# Side-chain swaps in a minibinder for Fumarase D

The target is Fumarase D from Brenneria.

Target sequence: MNIHNLTWYPAQRSRVEAIIGLAVVRVCEQGRPVNARTLLDFMYVKLGEMKKKSDREGMLTAISILEKNQDAYAKE

Starting binder: SSEEELISRIAQYLDKGGLNSPEISKFIASAFIDAKSEKELKRYVVEALKEAYRIHGPRLLEQIKKSGDKEAEKRFKEFAKTILAQPS

Predicted structure:
Amino acid sequence: MNIHNLTWYPAQRSRVEAIIGLAVVRVCEQGRPVNARTLLDFMYVKLGEMKKKSDREGMLTAISILEKNQDAYAKE
Amino acid sequence: SSEEELISRIAQYLDKGGLNSPEISKFIASAFIDAKSEKELKRYVVEALKEAYRIHGPRLLEQIKKSGDKEAEKRFKEFAKTILAQPS
């Protein structure tokens, strides 16, 4: 069904959605295909540019979720 | 894969159709958060786009029509047709 292992859910879901959504827009603007790999590549670059702890923590959370789901996709 | 191709076509429509990306891209992001397989990813992306179209589509089309940009209007209508034709 639908249990997505997030003890902080739903308190942080909206923030993770916003972060990944921004990555989608930016990857698209770069003319790149949108998939887990390209989104993660962008997100890691942005992580290295972030200085505020709260911004970095949100990005790390989003990266963690996407990496776990990317692993699940690869097993297909 | 067909999932990557669908997602890339969606991104192309967002970029070229003039849609405000944060509101709609959140629905795509939700699919990436929830899906646990390639089949689920495709299904959730299609459902997310149908929902985004239901919520924002009529307003966005009206905004595009007011702009006078006929190419953007054509792309938006083609985007809507593509999404609504997808099985859920």
């Amino acid at each position: 069904m639908n249990i997505h292992n997030l003890t902080w859910y739903p308190a942080q879901r909206s923030r993770v959605e916003a972060i990944i959504g921004l990555a989608v827009v930016r990857v698209c603007e770069q003319g790149r295909p949108v998939n887990a790999r390209t989104l993660l590549d962008f997100m890691y670059v942005k992580l290295g540019e972030m200085k505020k702890k709260s911004d970095r923590e949100g990005m790390l959370t989003a990266i963690s979720i996407l990496e776990k789901n990317q692993d699940a996709y690869a097993k297909e | 894969s067909s999932e990557e191709e669908l997602i890339s076509r969606i991104a192309q429509y967002l970029d070229k159709g003039g849609l405000n990306s944060p509101e709609i891209s959140k629905f795509i992001a939700s699919a990436f958060i929830d899906a646990k397989s390639e089949k689920e990813l495709k299904r959730y992306v299609v459902e997310a786009l149908k929902e985004a179209y239901r919520i924002h589509g009529p307003r966005l089309l009206e905004q595009i029509k007011k702009s006078g940009d006929k190419e953007a209007e054509k792309r938006f209508k083609e985007f809507a047709k593509t999404i609504l034709a997808q099985p859920s």

All structures and outcomes here are computed predictions, plausible but unchecked by measurement.

## Trial 1: p.Ala11Leu

With p.Ala11Leu, the binder's predicted hold on the target is tighter. In helix 1, alanine rests against target Cys28 and Val34, while leucine packs on Val34 alone. The larger hydrophobic side chain probably covers that valine more fully. This variant becomes the incumbent, the design the next swap is made on.

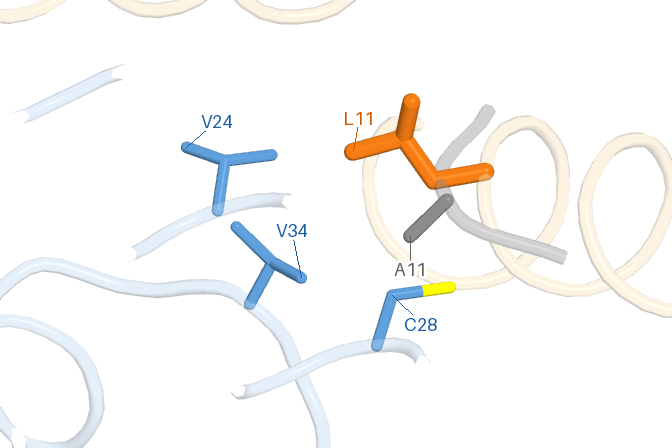
Binder p.Ala11Leu, with the old side chain gray, the new one orange, and target Val24, Cys28 and Val34 blue. The close-ups each come from a single predicted structure, whose polar contacts are dashed; the text goes by what most predictions agree on, which may be fewer bonds.

## Trial 2: p.Asp15Asn

The p.Asp15Asn variant is predicted to bind about as well as the incumbent. Either side chain reaches from helix 1 to target Cys28, so simply removing the charge seems to buy nothing. Asp15 stays.

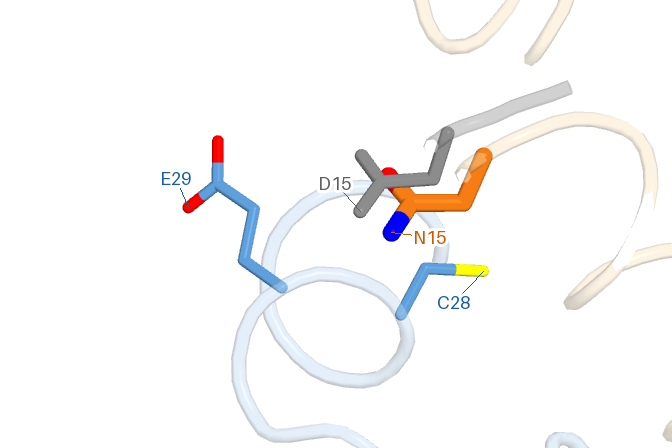
Binder p.Asp15Asn beside target Cys28 and Glu29.

## Trial 3: p.Ala31Gly

If I had to sum up the prediction for p.Ala31Gly, it'd be much worse. The alanine only grazes target Tyr73, yet the glycine variant cannot be placed reliably on the target. My guess is that flexible glycine destabilizes helix 2, where it sits.

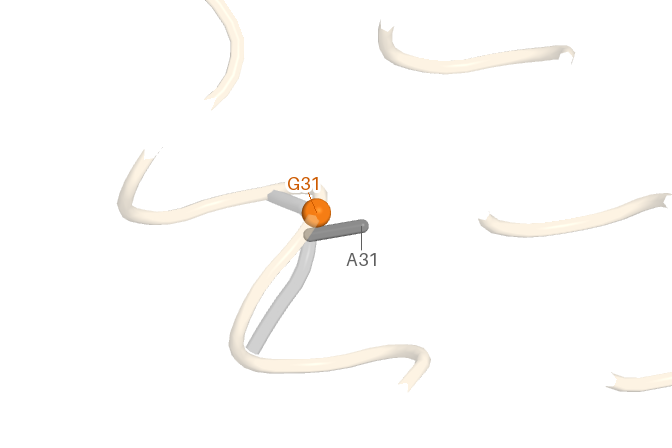
Binder p.Ala31Gly, with no target residue near enough to draw.

## Trial 4: p.Ser30Arg

Modelled engagement of the target is essentially unchanged by p.Ser30Arg. The helix 2 serine hydrogen-bonds to target Glu17; arginine packs against that glutamate and forms a salt bridge. The cost of ordering a long side chain may cancel the gain. Ser30 stays.

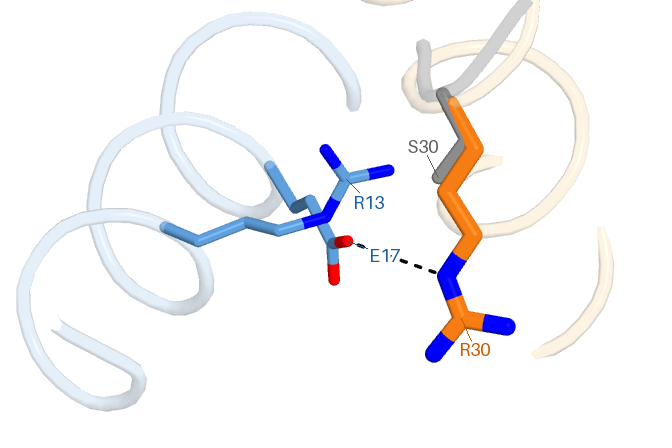
Binder p.Ser30Arg with target Arg13 and Glu17.

## Trial 5: p.Lys26Arg

The swap is p.Lys26Arg, and the predicted hold is neither tighter nor looser. From helix 2, lysine just brushes target Glu17 and Ala18. Arginine hydrogen-bonds to target Ser14, salt-bridges to Glu17 and lies against Ala18, but binder Ser30 loses its bond to Glu17. It looks like an even trade, and Lys26 stays.

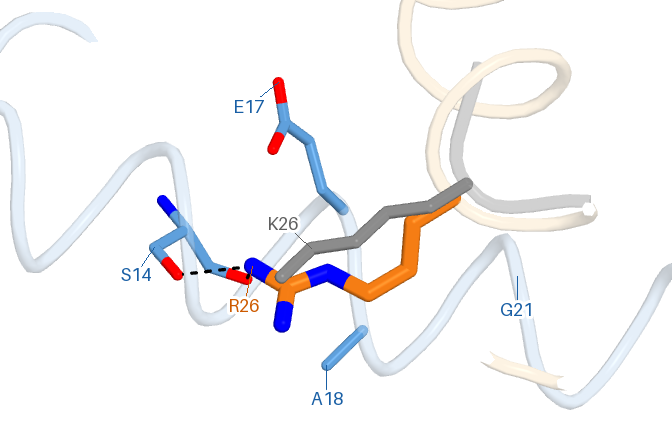
Binder p.Lys26Arg with target Ser14, Glu17, Ala18 and Gly21.

## Trial 6: p.Phe32Gln

The p.Phe32Gln variant is predicted to be a far worse binder than the incumbent. This helix 2 phenylalanine nestles among target Val34, Asn35, Leu39 and Leu66, while its backbone hydrogen-bonds to target Asn69 and Tyr73. With glutamine, no trustworthy binding arrangement emerges. A polar amide is presumably a poor substitute for a ring in that mostly hydrophobic pocket.

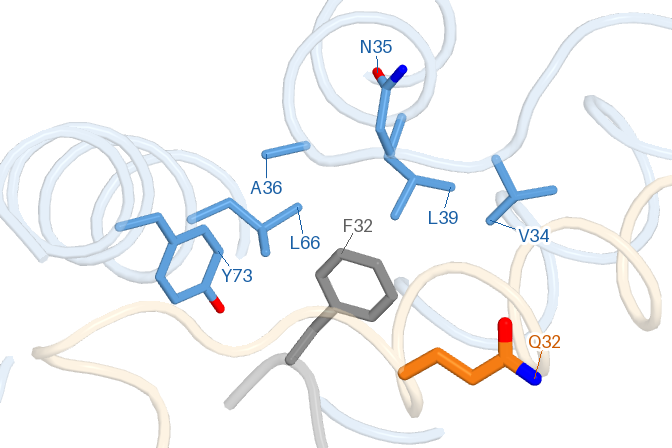
Binder p.Phe32Gln, overlaid on the earlier pose, among target Val34, Asn35, Leu39, Leu66 and Tyr73.

## Trial 7: p.Lys36Tyr

In brief, p.Lys36Tyr computes as far worse. The lysine, in the loop after helix 2, hydrogen-bonds to target Asn69, whereas the tyrosine variant has no dependable placement. A rigid ring may not fit there, though there are no new contacts to check that against.

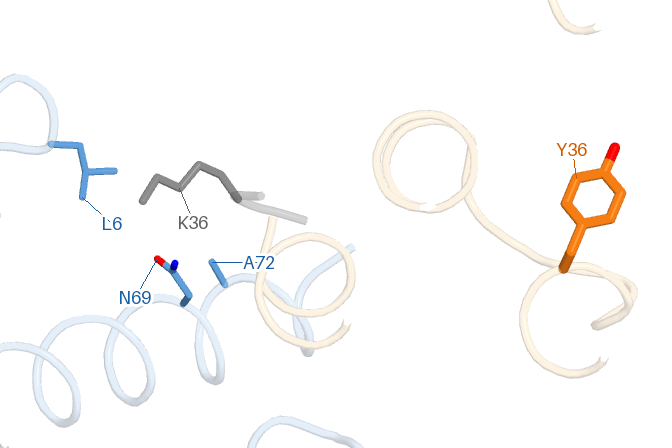
Binder p.Lys36Tyr, overlaid on the earlier pose, near target Leu6, Asn69 and Ala72.

## Trial 8: p.Ala35Met

Predicted engagement wanes sharply with p.Ala35Met. This loop alanine sits against target Tyr73, and with methionine the binder's position becomes uncertain. I suspect there is room only for something small.

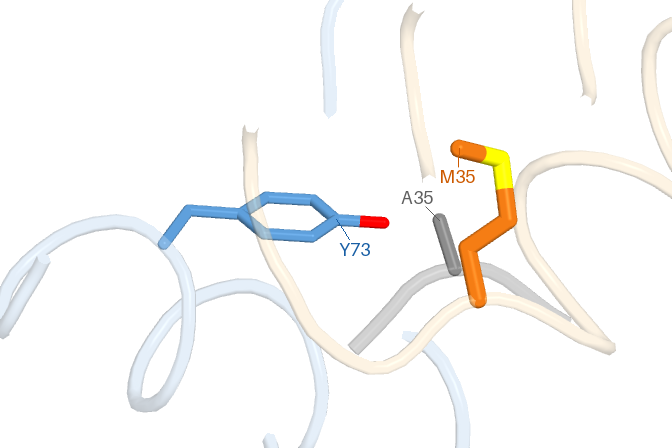
Binder p.Ala35Met next to target Tyr73.

## Trial 9: p.Ser8Glu

With p.Ser8Glu, the computed hold is looser. The helix 1 serine touches target Pro33 and hydrogen-bonds to the backbone of target Val34. Glutamate keeps only the proline contact, and binder Ala35 also comes off target Tyr73. A short hydroxyl seems better suited to that backbone than a long carboxylate.

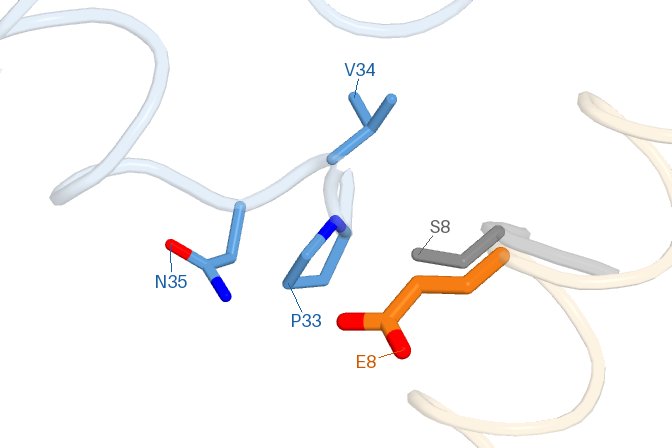
Binder p.Ser8Glu with target Pro33, Val34 and Asn35.

## Trial 10: p.Asp15Val

The p.Asp15Val variant is predicted to bind better than the incumbent. Aspartate meets only target Cys28, while valine adds target Val25. Binder Gln12 also settles against target Cys28 and Gly31, although binder Ser25 and Ala35 lose their packing on target Val24 and Tyr73, respectively. Since asparagine makes no difference, the benefit probably comes from nonpolar packing more than from removing the charge. Val15 is carried forward.

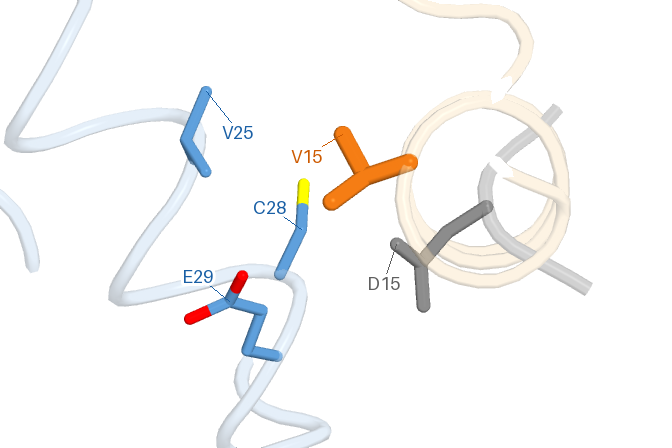
Binder p.Asp15Val with target Val25, Cys28 and Glu29.

## Trial 11: p.Asn20Met

My one word for the predicted effect of p.Asn20Met is better. The loop asparagine skims target Val25, and methionine skims both target Val24 and Val25. A nonpolar residue may suit those valines, but such faint contacts don't really explain the gain. Met20 joins the incumbent.

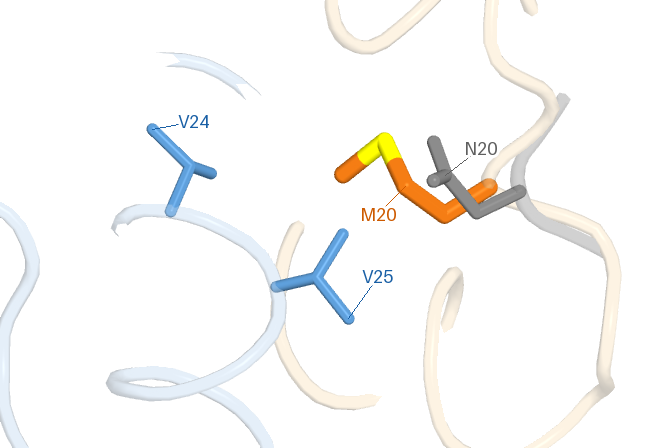
Binder p.Asn20Met near target Val24 and Val25.

## Trial 12: p.Ala29His

Modelled engagement falls steeply with p.Ala29His. The helix 2 alanine lies against target Glu17 and Ile20. Histidine keeps both, reaches target Gly21 and hydrogen-bonds to the Glu17 backbone, but binder Ser25 and Lys26 lose their respective contacts with Gly21 and Glu17. The ring likely wedges the helices apart.

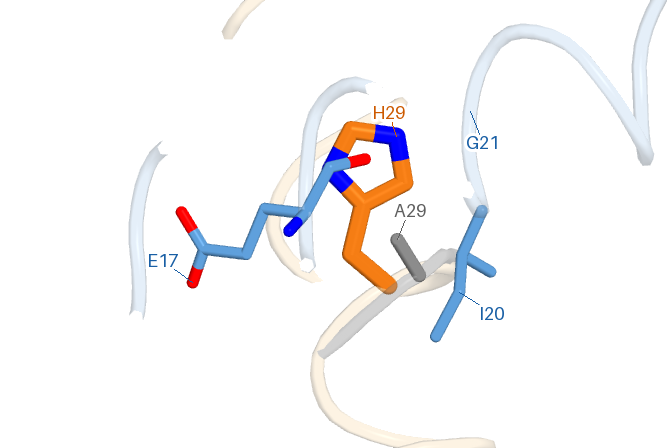
Binder p.Ala29His facing target Glu17, Ile20 and Gly21.

## Trial 13: p.Val15Met

The swap is p.Val15Met, and the expected hold is much looser. Methionine retains valine's contacts with target Val25 and Cys28 and adds target Glu29, so the contacts alone don't account for the drop. Hydrophobicity is apparently not enough here, and valine's compact shape may matter too.

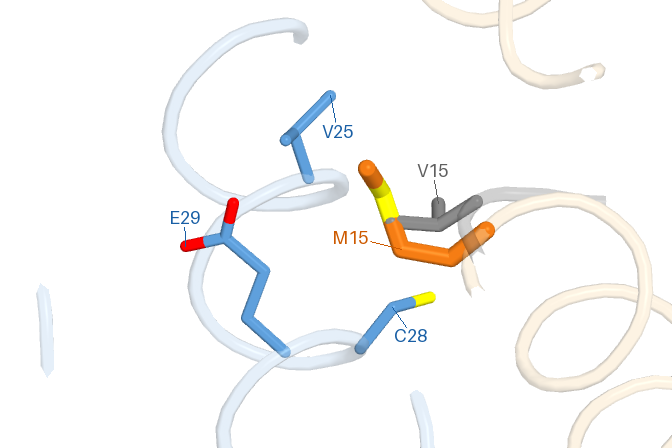
Binder p.Val15Met with target Val25, Cys28 and Glu29.

## Trial 14: p.Ala35Met

Now alongside Val15 and Met20, p.Ala35Met is again predicted to bind far worse than the incumbent. Here the alanine's backbone hydrogen-bonds to target Tyr73. Methionine instead packs against target Asn69, Ala72 and Tyr73. Binder Lys26 gains target Ala18, but binder Ser30 loses its hydrogen bonds to target Arg13 and Glu17, suggesting that the bulk shifts helix 2.

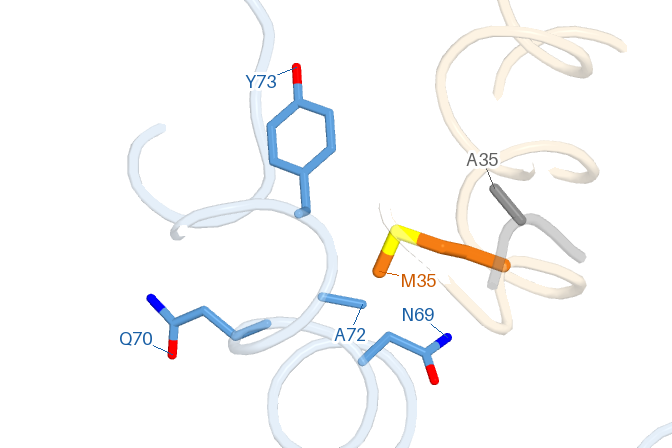
Binder p.Ala35Met with target Asn69, Gln70, Ala72 and Tyr73.

## Trial 15: p.Ala72Phe

In a word, the prediction for p.Ala72Phe is better. Neither residue at this position in binder helix 4 makes lasting contact with the target. Elsewhere, the backbone hydrogen bond to target Tyr73 passes from binder Ala35 to binder Phe32. The contacts leave the gain unexplained, though firmer packing within the binder is possible. Phe72 is kept.

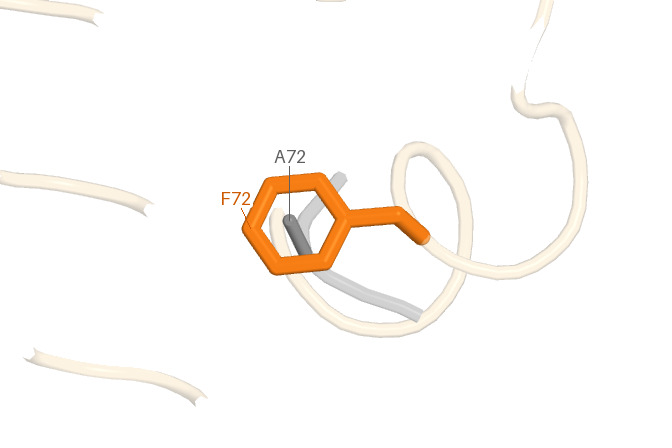
Binder p.Ala72Phe, with the old binder overlaid on the new pose and no target residue close enough to draw.

## Trial 16: p.Ala29Ser

Predicted engagement holds about steady with p.Ala29Ser. Serine preserves alanine's packing on target Glu17 and Ile20 and hydrogen-bonds to the Glu17 backbone. However, binder Ser25 leaves target Gly21, and target Tyr73 loses binder Leu41 while its hydrogen bond returns to binder Ala35. Unlike histidine, serine seems small enough to be tolerated. Ala29 stays.

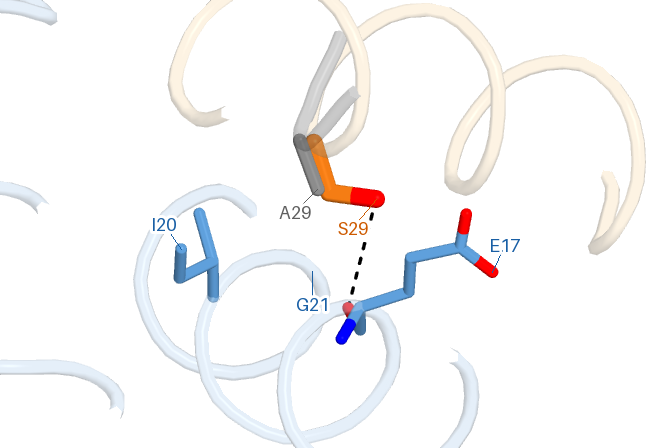
Binder p.Ala29Ser facing target Glu17, Ile20 and Gly21.

## Trial 17: p.Gln12Trp

With p.Gln12Trp, the modelled hold is neither tighter nor looser. The helix 1 glutamine rests on target Cys28 and Gly31 and hydrogen-bonds to the backbone of target Arg32. Tryptophan merely brushes Cys28 and Gly31, and the bond to target Tyr73 moves from binder Phe32 to Ala35. Glutamine's contacts thus appear dispensable, but the incumbent stands.

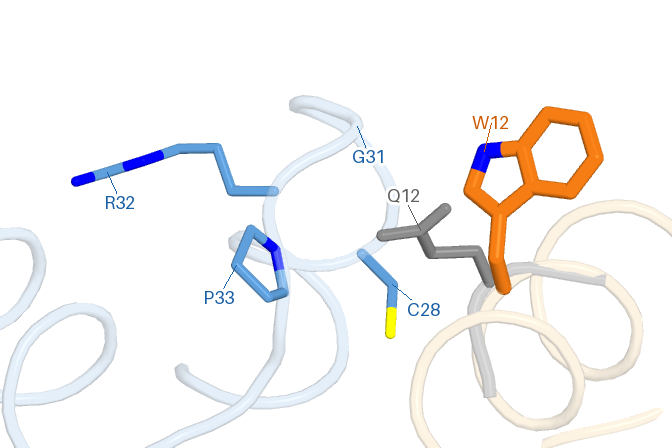
Binder p.Gln12Trp with target Cys28, Gly31, Arg32 and Pro33.

## Trial 18: p.Ser30Pro

The p.Ser30Pro variant is predicted to be a worse binder than the incumbent. Proline touches target Glu17 without serine's hydrogen bond. Binder Lys16 picks up target Glu29, but binder Ser25 and Leu41 come off target Gly21 and Tyr73, and the tyrosine's hydrogen bond again shifts to binder Ala35. Since arginine is tolerated here, I suspect proline strains helix 2 as well as leaving the glutamate without a donor at this position.

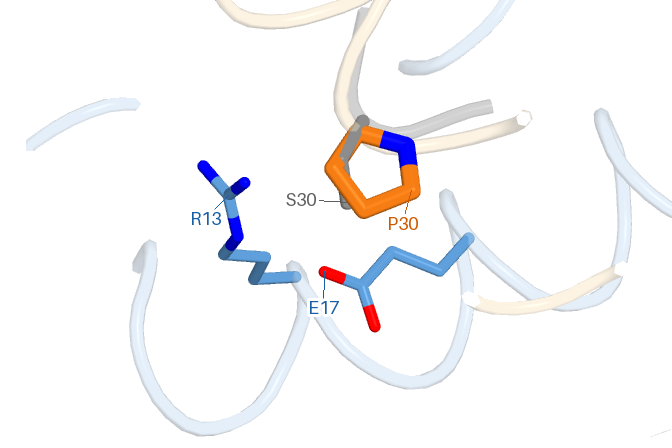
Binder p.Ser30Pro with target Arg13 and Glu17.

## The resulting design and what the target wants

The best design overall carries p.Ala11Leu, p.Asp15Val, p.Asn20Met and p.Ala72Phe. It is predicted to bind far better than the start, with a confidently modelled interface.

Final sequence: SSEEELISRILQYLVKGGLMSPEISKFIASAFIDAKSEKELKRYVVEALKEAYRIHGPRLLEQIKKSGDKEFEKRFKEFAKTILAQPS

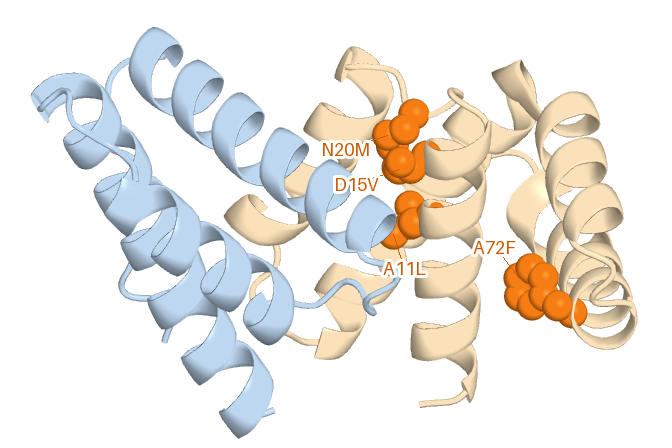
The final complex, with the target pale blue, the binder pale orange and the side chains that differ from the start as orange spheres.

The predictions favor a hydrophobic anchor on binder helix 2: Phe32, set among target Val34, Leu39 and Leu66. Around it, they favor small residues, with alanine or serine at 29 and alanine at 31 and 35, plus lysine over tyrosine at 36. Position 30 accepts serine or arginine, both able to pair with target Glu17. Binder Ile33 packs on target Val16, Glu17 and Ile20, and binder Asp34 salt-bridges to target Arg13, though neither position is tested.

On binder helix 1, the preferences are serine at 8 for the target's Val34 backbone, leucine at 11 against that valine, and compact valine at 15 against target Val25 and Cys28. Binder Met20 and Phe72 also help, for less clear reasons.

The predictions argue against bulk at binder positions 29 and 35, methionine at 15, glutamate at 8, glutamine at 32, and helix-disrupting proline at 30 or glycine at 31. Extra contacts alone are a poor guide, since several swaps add them and still weaken predicted binding.